Client: The target is a GNAT family N-acetyltransferase from Hyphomonas sp.

Target sequence: MTATKIRPAGLDDLAALLELEESFPEVDRFDARTWRRLLAGKALTLVHETPRGIDAAAVLLFRAGSSTARLYSISVATSARGQGLGGRLLAACEEHARQRGSARMRLEVRSTNSSAHRLYEASGYRVIAALESYYPDGEAAHRMEKVLIASSDGAP

Starting binder sequence: MNLEELKRYFEVLKKYLDERFEDIEYDFDPVEEEYYAMFEHDDKLIYISLGFEGGKLVLRIKIYPANN

Modelled complex:
């Protein structure tokens, strides 16, 4: 009876999302005002719900007139790491983006985050650009992209 | 300061932003009693809010890089 699931988040999840953020440096966090807007607006937030609470979350952004979905944030609580949860949440994000008609998924990741790079590369992403001084501390981002197949089963 | 006055200031901000950016989400936050705009620019998420604190008009701008 310890079923868990990945589902869209709503405003009732705000407190749990703020708690999840406490496991990250303050400069990397969305604050309460921003989370409330993301949850009430056009963004899609997915969470991994457990009987003990939410231990992972991802934020997807979509732009009108664009076939590119952006994975804007993916977070896994320290206590939940090492169990493949990041990959499962990523796969759920990709499925939701595909269902919305996105042709590709794009993300930015710190150039020094080797474990994230390995995850994304193993999941079919490739680096398409470097964004110099992208993060507040001056670190570059790598922009990575995966083609999602909107008509995948019948497409060439 | 009252919400009618706040709304008037926000309409000036909204006009400025609409002329320069696209795909902006605007709304009022009843919890914080402030107006906000949220959009992407230069590959980052921009959050702008306008509200009253202690009788003063306060504009906040937060810029969030993507973090994966």
């Amino acid at each position: 009876m310890t079923a868990t699931k990945i589902r869209p988040a709503g405003l009732d999840d705000l407190a749990a999302l703020l708690e999840l953020e406490e496991s990250f440096p303050e400069v990397d966090r969305f604050d309460a005002r921003t989370w409330r807007r993301l949850l009430a607006g056009k963004a899609l937030t997915l969470v991994h719900e457990t009987p003990r609470g939410i231990d992972a979350a991802a934020v997807l952004l979509f732009r009108a007139g664009s076939s590119t979905a952006r994975l804007y944030s993916i977070s896994v609580a320290t206590s939940a790491r090492g169990q493949g949860l990041g990959g499962r949440l990523l796969a759920a994000c990709e499925e939701h983006a595909r269902q919305r008609g996105s042709a590709r998924m794009r993300l930015e990741v710190r150039s020094t985050n080797s474990s994230a790079h390995r995850l994304y590369e193993a999941s079919g992403y490739r680096v398409i650009a470097a964004l110099e001084s992208y993060y507040p501390d001056g670190e570059a981002a790598h922009r990575m992209e995966k083609v999602l197949i909107a008509s995948s089963d019948g497409a060439p | 300061m009252n919400l009618e006055e706040l709304k008037r200031y926000f309409e000036v901000l909204k006009k400025y932003l609409d002329e320069r950016f696209e795909d902006i989400e605007y709304d009022f936050d009843p919890v914080e009693e402030e107006y906000y705009a949220m959009f992407e620019h230069d590959d980052k998420l921009i959050y702008i809010s306008l509200g009253f604190e202690g009788g003063k008009l306060v504009l906040r701008i937060k810029i969030y890089p993507a973090n994966n």

Consultant: Every structure here is a computed model of target and binder together, and every binding outcome is a prediction rather than a measurement.

Client: The first mutant is K7R+D23G. Binder K7 has no steady target contact, while D23 forms a salt bridge with target K42 and a hydrogen bond to the A64 backbone. Does it outperform the starting design?

Consultant: No, they are predicted to perform alike, so the starting design remains the current lead. Neither new residue holds a contact, which suggests the D23 interactions are dispensable.

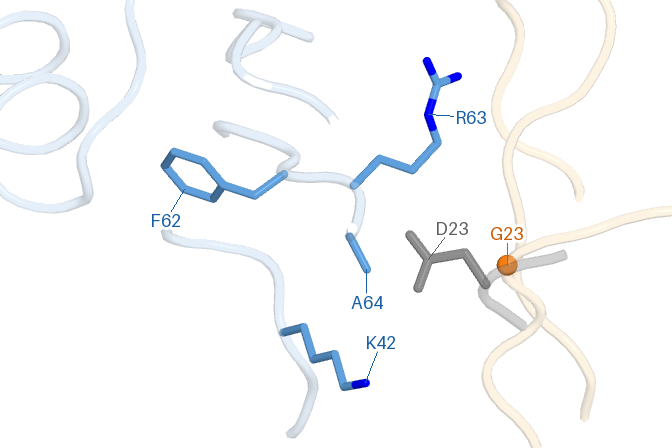
D23G near target K42, R63 and A64, with the old side chain gray, the new one orange and target residues blue. Throughout, dashed lines are the polar contacts of just the one model drawn; the text counts only contacts that most of the models share.

Client: Binder E40 rests against target L61 and pairs with R70. Rank E40F against the current lead: which binds more strongly?

Consultant: The current lead, in the models. Phenylalanine touches both residues but cannot form the salt bridge, and binder D43 and L45 lose backbone hydrogen bonds. A negative charge probably suits this spot better than a ring.

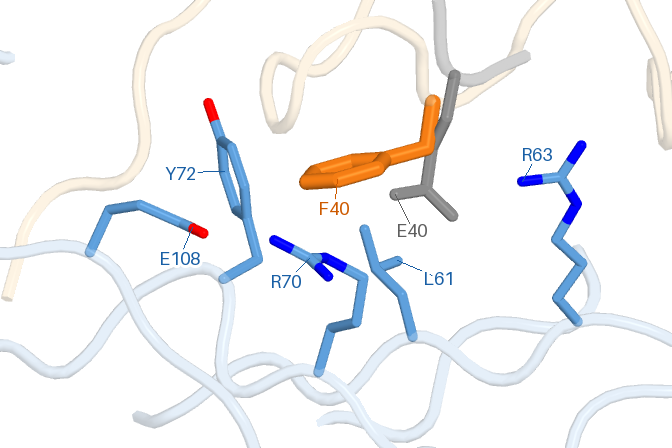
E40F with target L61, R63 and R70.

Client: Binder K62 pairs with target D31 but lies near the like-charged R33. N67 makes backbone hydrogen bonds with target Y72 and I74. Is K62L+N67R a stronger binder?

Consultant: Yes, it is predicted to be stronger and becomes the current lead. L62 only grazes target T34. R67 keeps the backbone bonds, adds a salt bridge to target E21, lies against F24, F30 and S73, and hydrogen-bonds to S73 and the D28 backbone. Arginine's long stem and charged tip seem well matched to this pocket, though removing the repulsion at binder position 62 may also help.

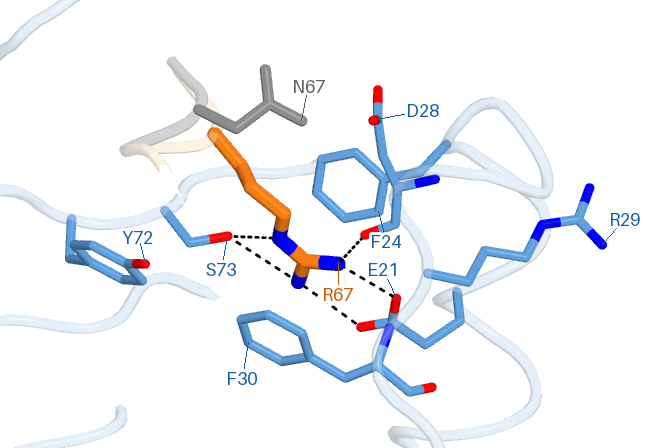
N67R among target E21, F24, D28, F30 and S73.

Client: Binder E25 contacts target G41 and K42, hydrogen-bonding to the K42 backbone. Evaluate E25M against the current lead.

Consultant: It probably matches the lead in predicted binding and is not kept. Methionine touches only G41, so the bond to K42 appears to matter little.

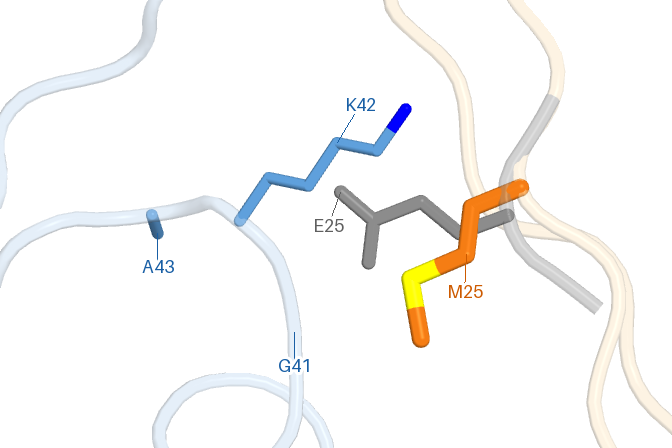
E25M beside target G41 and K42.

Client: Binder E34 now has a salt bridge to target R37. Does E34Q outperform the current lead?

Consultant: No, the models rate them alike, and E34 stays. Glutamine merely brushes target R33, and binder D29 and V31 let go of R36. Binder D27 picks up a salt bridge to R37, which may compensate.

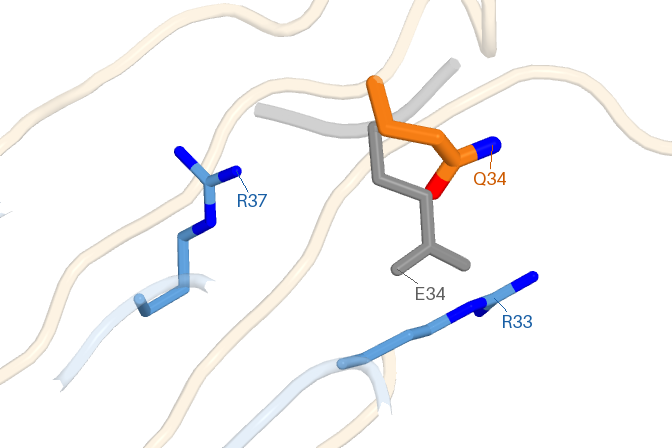
E34Q near target R33 and R37.

Client: Binder P65 sits against target Y134 and Y135, with a backbone hydrogen bond to Y72. How does P65N rank against the current lead?

Consultant: They look equivalent computationally, so proline stays. Asparagine still meets both tyrosines. Its bond to target Y72 is gone, but binder L45 gains one, perhaps evening things out.

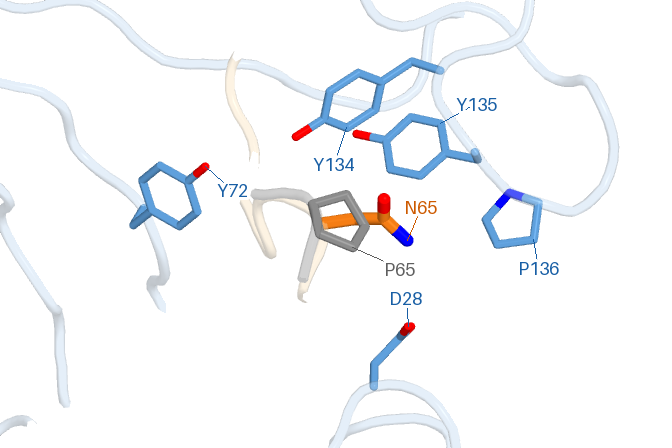
P65N with target Y72, Y134 and Y135.

Client: Binder D23 engages target K42 and A64. Y64 leans on target F30 and T34 and hydrogen-bonds to T34 and, through its backbone, Y72. Is D23E+Y64P a stronger binder?

Consultant: No, it is expected to bind about as well, and the lead is unchanged. E23 trades target K42 for a salt bridge with R63. P64 keeps the packing and backbone bond but loses the hydrogen bond to T34. The tyrosine seems replaceable, although the two replacements could offset each other.

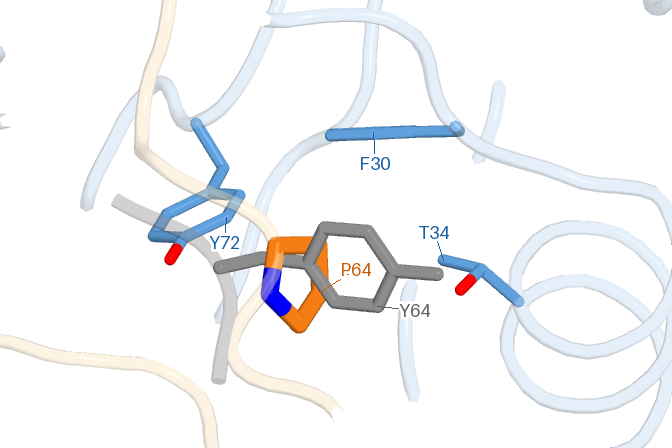
Y64P against target F30, T34 and Y72.

Client: Binder D43, in a loop, makes backbone hydrogen bonds to target R70 and Y134. Its side chain pairs with R143 but sits near the negative E108. How does D43G affect binding?

Consultant: It probably outperforms the lead, going by the prediction, and takes its place. G43 keeps the bond to target Y134, binder D42 takes over the R143 salt bridge, and binder K44 gains a bond to the Y134 backbone. Glycine likely relieves the repulsion from E108 and may let the loop settle more easily.

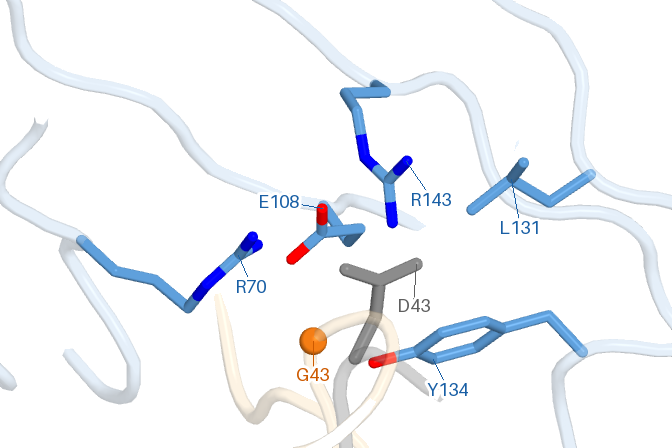
D43G near target R70, E108, Y134 and R143.

Client: Binder E32 forms salt bridges with target R33 and R36. Y64 rests on target F30 and T34, hydrogen-bonding to the latter. Does E32T+Y64R outperform the current lead?

Consultant: Yes, it is predicted to, and both replacements carry forward. T32 hydrogen-bonds to target R37. R64 stays against F30 and bonds to the R29 backbone and, through its own backbone, Y72. The new hydrogen bonds may outweigh the lost salt bridges, but neither replacement can be credited alone.

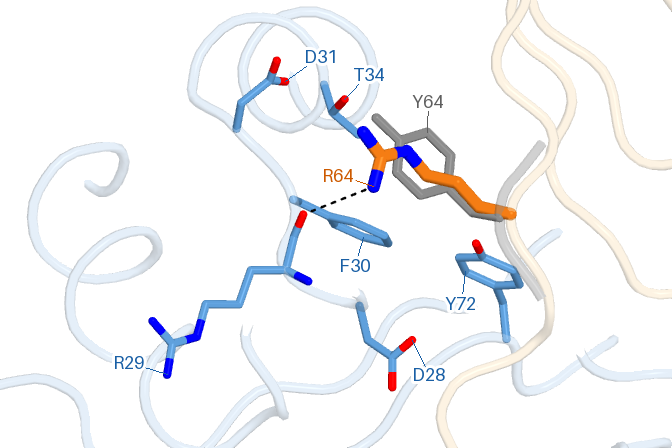
Y64R with target R29, F30, T34 and Y72.

Client: Binder E25 touches target G41 and K42, while K44 lies against target Y134 and bonds to its backbone. Rank E25D+K44A against the current lead.

Consultant: The lead is predicted to bind more strongly. D25 preserves the glutamate's contacts, whereas A44 hardly reaches Y134. That points to losing the lysine as the likelier cause, without isolating it.

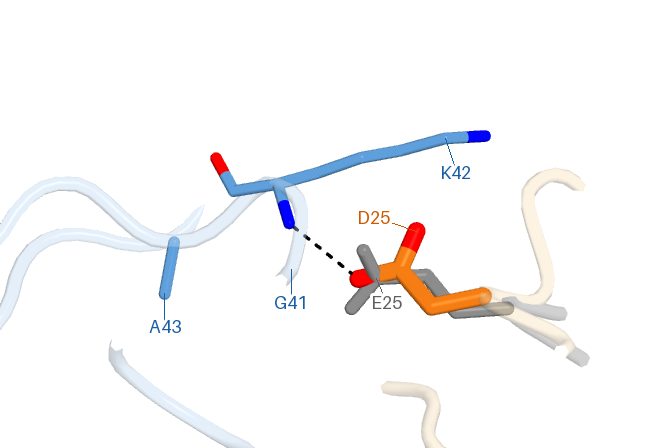
E25D beside target G41 and K42.

Client: Binder R60 sits near the like-charged target R33. P65 contacts target Y134, Y135 and P136, with a backbone bond to Y72. Is R60M+P65S a stronger binder?

Consultant: No, it is weaker in the models and is dropped. M60 removes the repulsion but scarcely touches R33. S65 loses P136, keeps the rest and adds a bond to the Y134 backbone. These contacts do not clearly explain the result, and since asparagine was tolerated, proline itself is not obviously required.

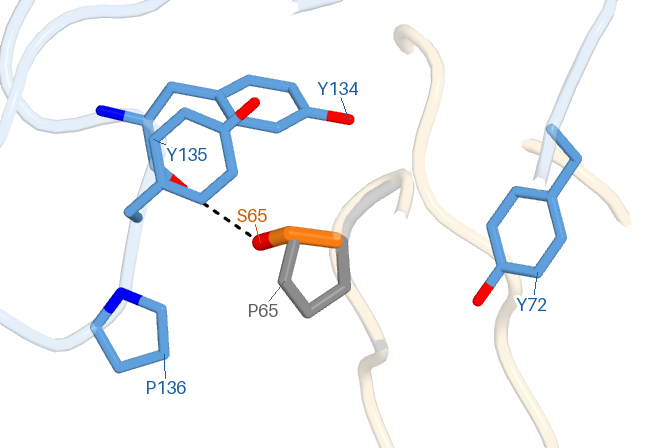
P65S with target Y72, Y134, Y135 and P136.

Client: Binder M38 lies on target R37 and L38, and D42 holds target R143 by a salt bridge and a backbone hydrogen bond. Evaluate M38S+D42E.

Consultant: Its predicted binding roughly matches the current lead, which stays. S38 has no lasting contact, E42 only skims target Y134, and binder E40 loses its bonds to R63. Binder S49 gains a hydrogen bond to target R37, but the contacts hardly explain why so much loss is tolerated.

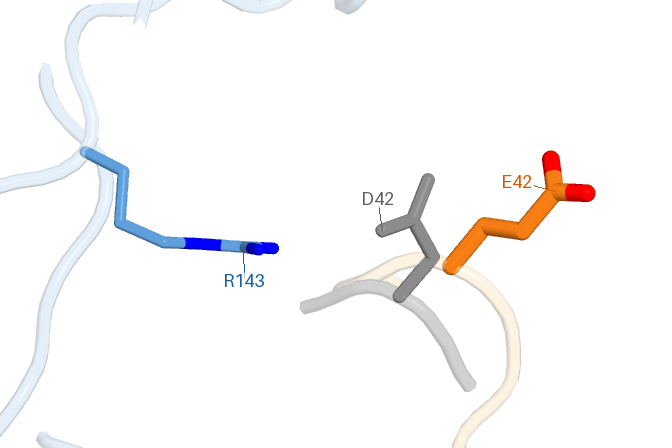
D42E near target R143.

Client: Binder K44 engages target Y134. A66 nestles against target Y72 and E108, with a backbone bond to Y134. Does K44E+A66R outperform the current lead?

Consultant: No, it is predicted to underperform by a wide margin. E44 loses steady contact, R66 merely rests on Y134, and binder M38, E40 and D42 lose interactions too. Arginine may be too bulky for the alanine's niche, disturbing the wider interface, though losing the lysine could share the blame.

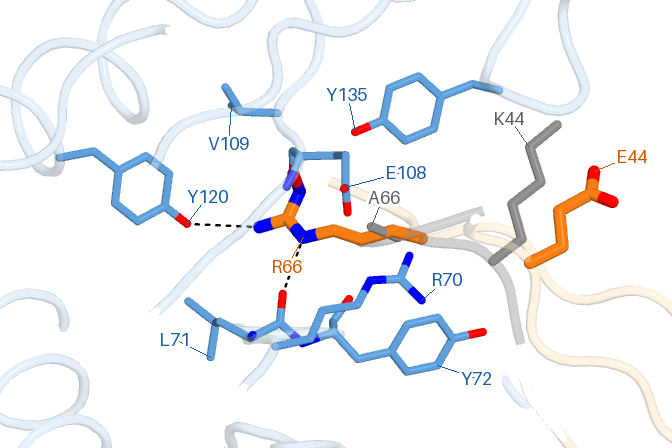
A66R and K44E, with target R70, Y72, E108 and Y135 drawn.

Client: Binder R67 occupies the pocket formed by target E21, F24, D28, F30 and S73. Which binds more strongly, R67V or the current lead?

Consultant: The lead, according to the prediction. Valine keeps the backbone bonds to target Y72 and I74 and still touches F30, but loses E21, F24 and D28. As a lone replacement, it shows that the arginine side chain contributes, probably through both reach and charge.

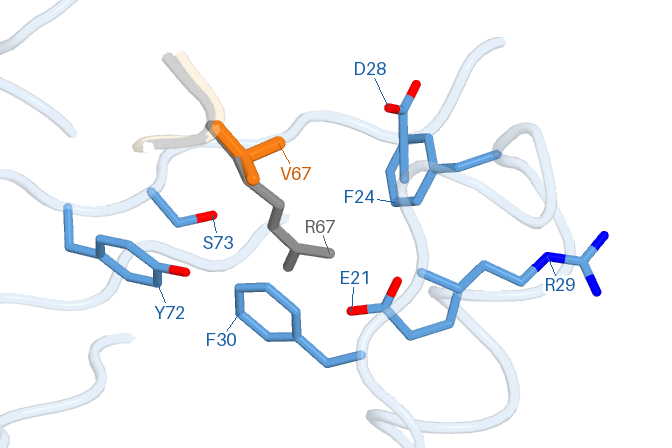
R67V among target E21, F24, D28, F30 and S73.

Client: Binder Y47 lies against target R37. Is Y47D a stronger binder?

Consultant: Yes, it is computed to be stronger and becomes the current lead. D47 forms a salt bridge with R37, and binder S49 adds a hydrogen bond to the same arginine. This positive stretch of target helix apparently prefers a carboxylate here to an aromatic ring.

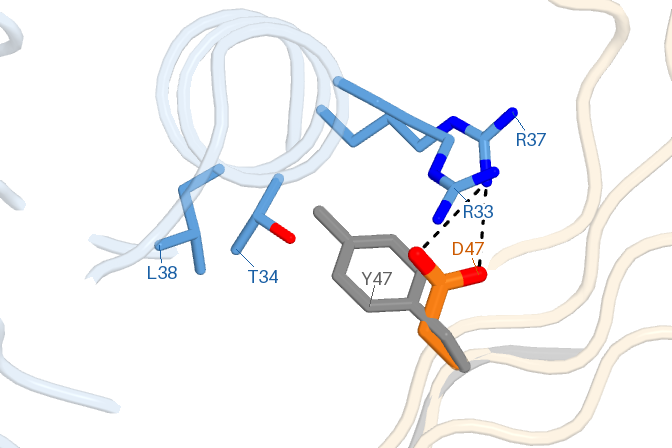
Y47D facing target R33, T34, R37 and L38.

Client: Binder R67 reaches target E21, F24 and F30. The terminal N68 contacts target L71, I74 and Y120 and hydrogen-bonds to the backbones of L71, I74 and E108. Evaluate R67Y+N68Q.

Consultant: It probably underperforms in predicted binding, so the lead stands. Y67 lies on target D28 and S73, without the salt bridge or either phenylalanine. Q68 keeps the E108 bond and gains one to Y120, but leaves L71 and I74. Either the lost charge or the longer amide could be responsible.

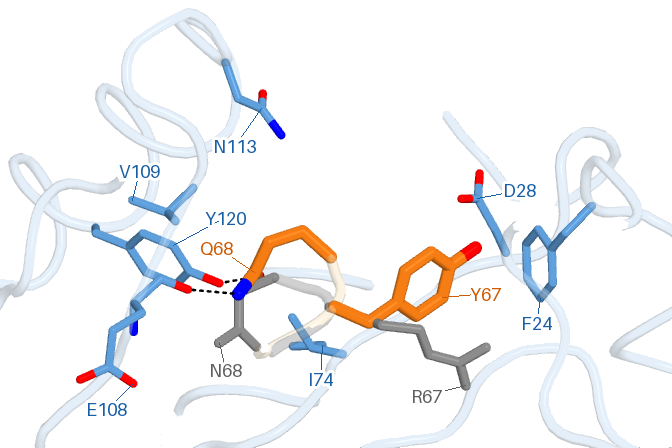
R67Y and N68Q with target F24, D28, I74, E108 and Y120.

Client: Starting from those same contacts at binder R67 and N68, does R67K+N68L outperform the current lead?

Consultant: No, the models have it underperforming. K67 keeps target E21, D28 and F30 but loses F24 and the hydrogen bond to S73. L68 packs broadly, including against target L71, I74, L107 and V109, yet makes none of asparagine's hydrogen bonds. Hydrophobic contact may be a poor substitute for them, although lysine could also cost something.

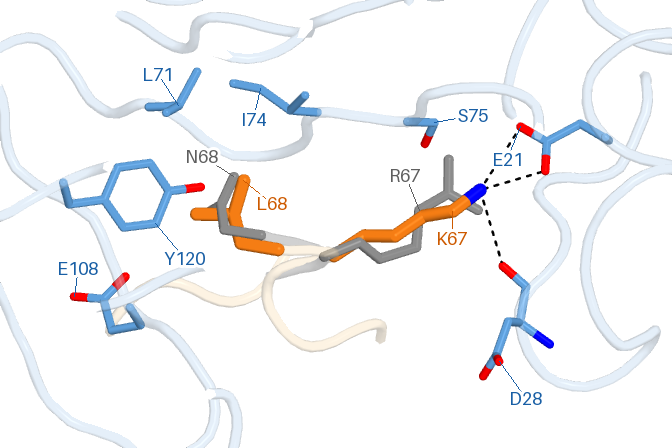
R67K and N68L with target E21, D28, L71, I74 and E108.

Client: Binder D23 touches target K42, R63 and A64, and L45 sits against target L38 and Y72. Rank D23H+L45A against the current lead.

Consultant: The lead is expected to bind more strongly. H23 touches only R63, A45 keeps Y72 but loses L38, and binder A66 slips off target E108. Since position 23 tolerated glycine earlier, the shortened leucine is the likelier cause, though it is not tested alone.

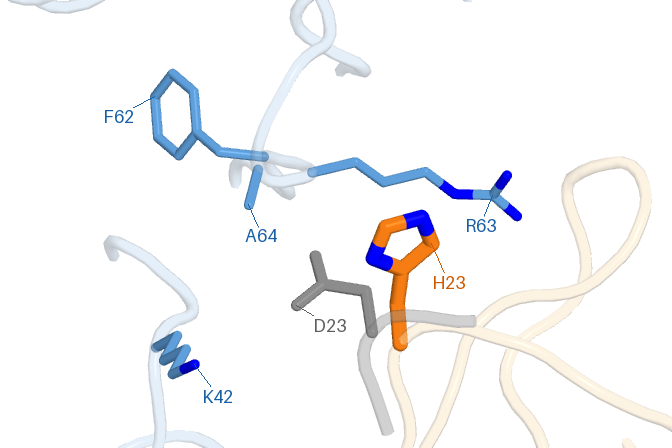
D23H near target K42, R63 and A64.

Client: Binder H41 makes only glancing contact with target R63. Is H41Q a stronger binder?

Consultant: No, it is predicted to bind about as well and is not kept. Glutamine is just as peripheral, which probably explains the tie.

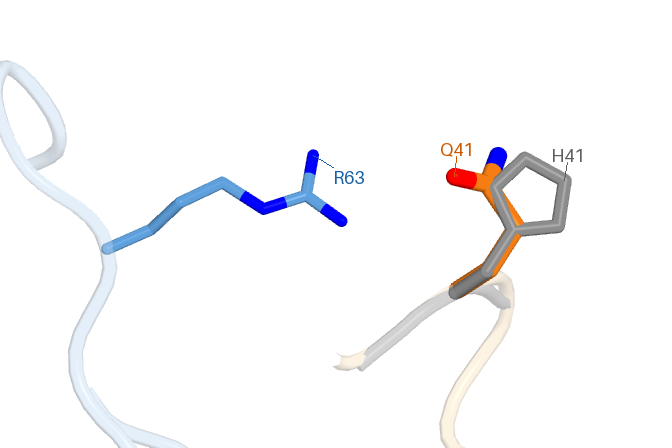
H41Q beside target R63.

Client: Which design comes out best overall?

Consultant: The one carrying E32T+D43G+Y47D+K62L+Y64R+N67R. It is predicted to bind far better than the starting design, and its interface is modelled with confidence.

Final binder sequence: MNLEELKRYFEVLKKYLDERFEDIEYDFDPVTEEYYAMFEHDGKLIDISLGFEGGKLVLRILIRPARN

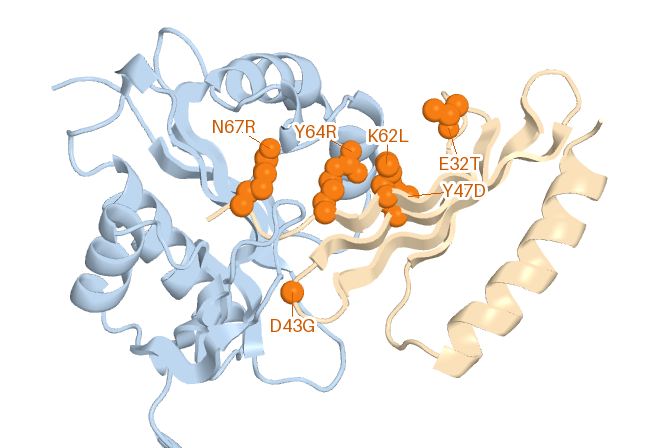
The final complex, with the target pale blue, the binder pale orange and side chains that differ from the start as orange spheres.

Client: What does this target want from a binder?

Consultant: The predictions favor a binder whose tail makes backbone hydrogen bonds with the target strand at Y72 and I74. Arginine at binder position 67 has the clearest support, reaching target E21 past F24 and F30. Beside it, they favor a small residue at 66 and asparagine at 68, though that evidence comes from paired replacements.

They also favor acidic and polar groups facing the target's arginines, especially binder D47 at target R37 and binder E40 at target R70. Glycine suits binder position 43, where an acid would approach target E108. More tentatively, binder K44 is worth keeping against target Y134, and binder L45 against target L38 and Y72. Binder L62, T32 and R64 belong to the best design, but their separate contributions are unknown, while positions 23, 25, 34 and 41 each accept at least one alternative.

The models argue against a ring in place of binder E40 and a short hydrophobic residue at 67. The largest predicted loss comes from combining a bulky residue at 66 with a reversed charge at 44.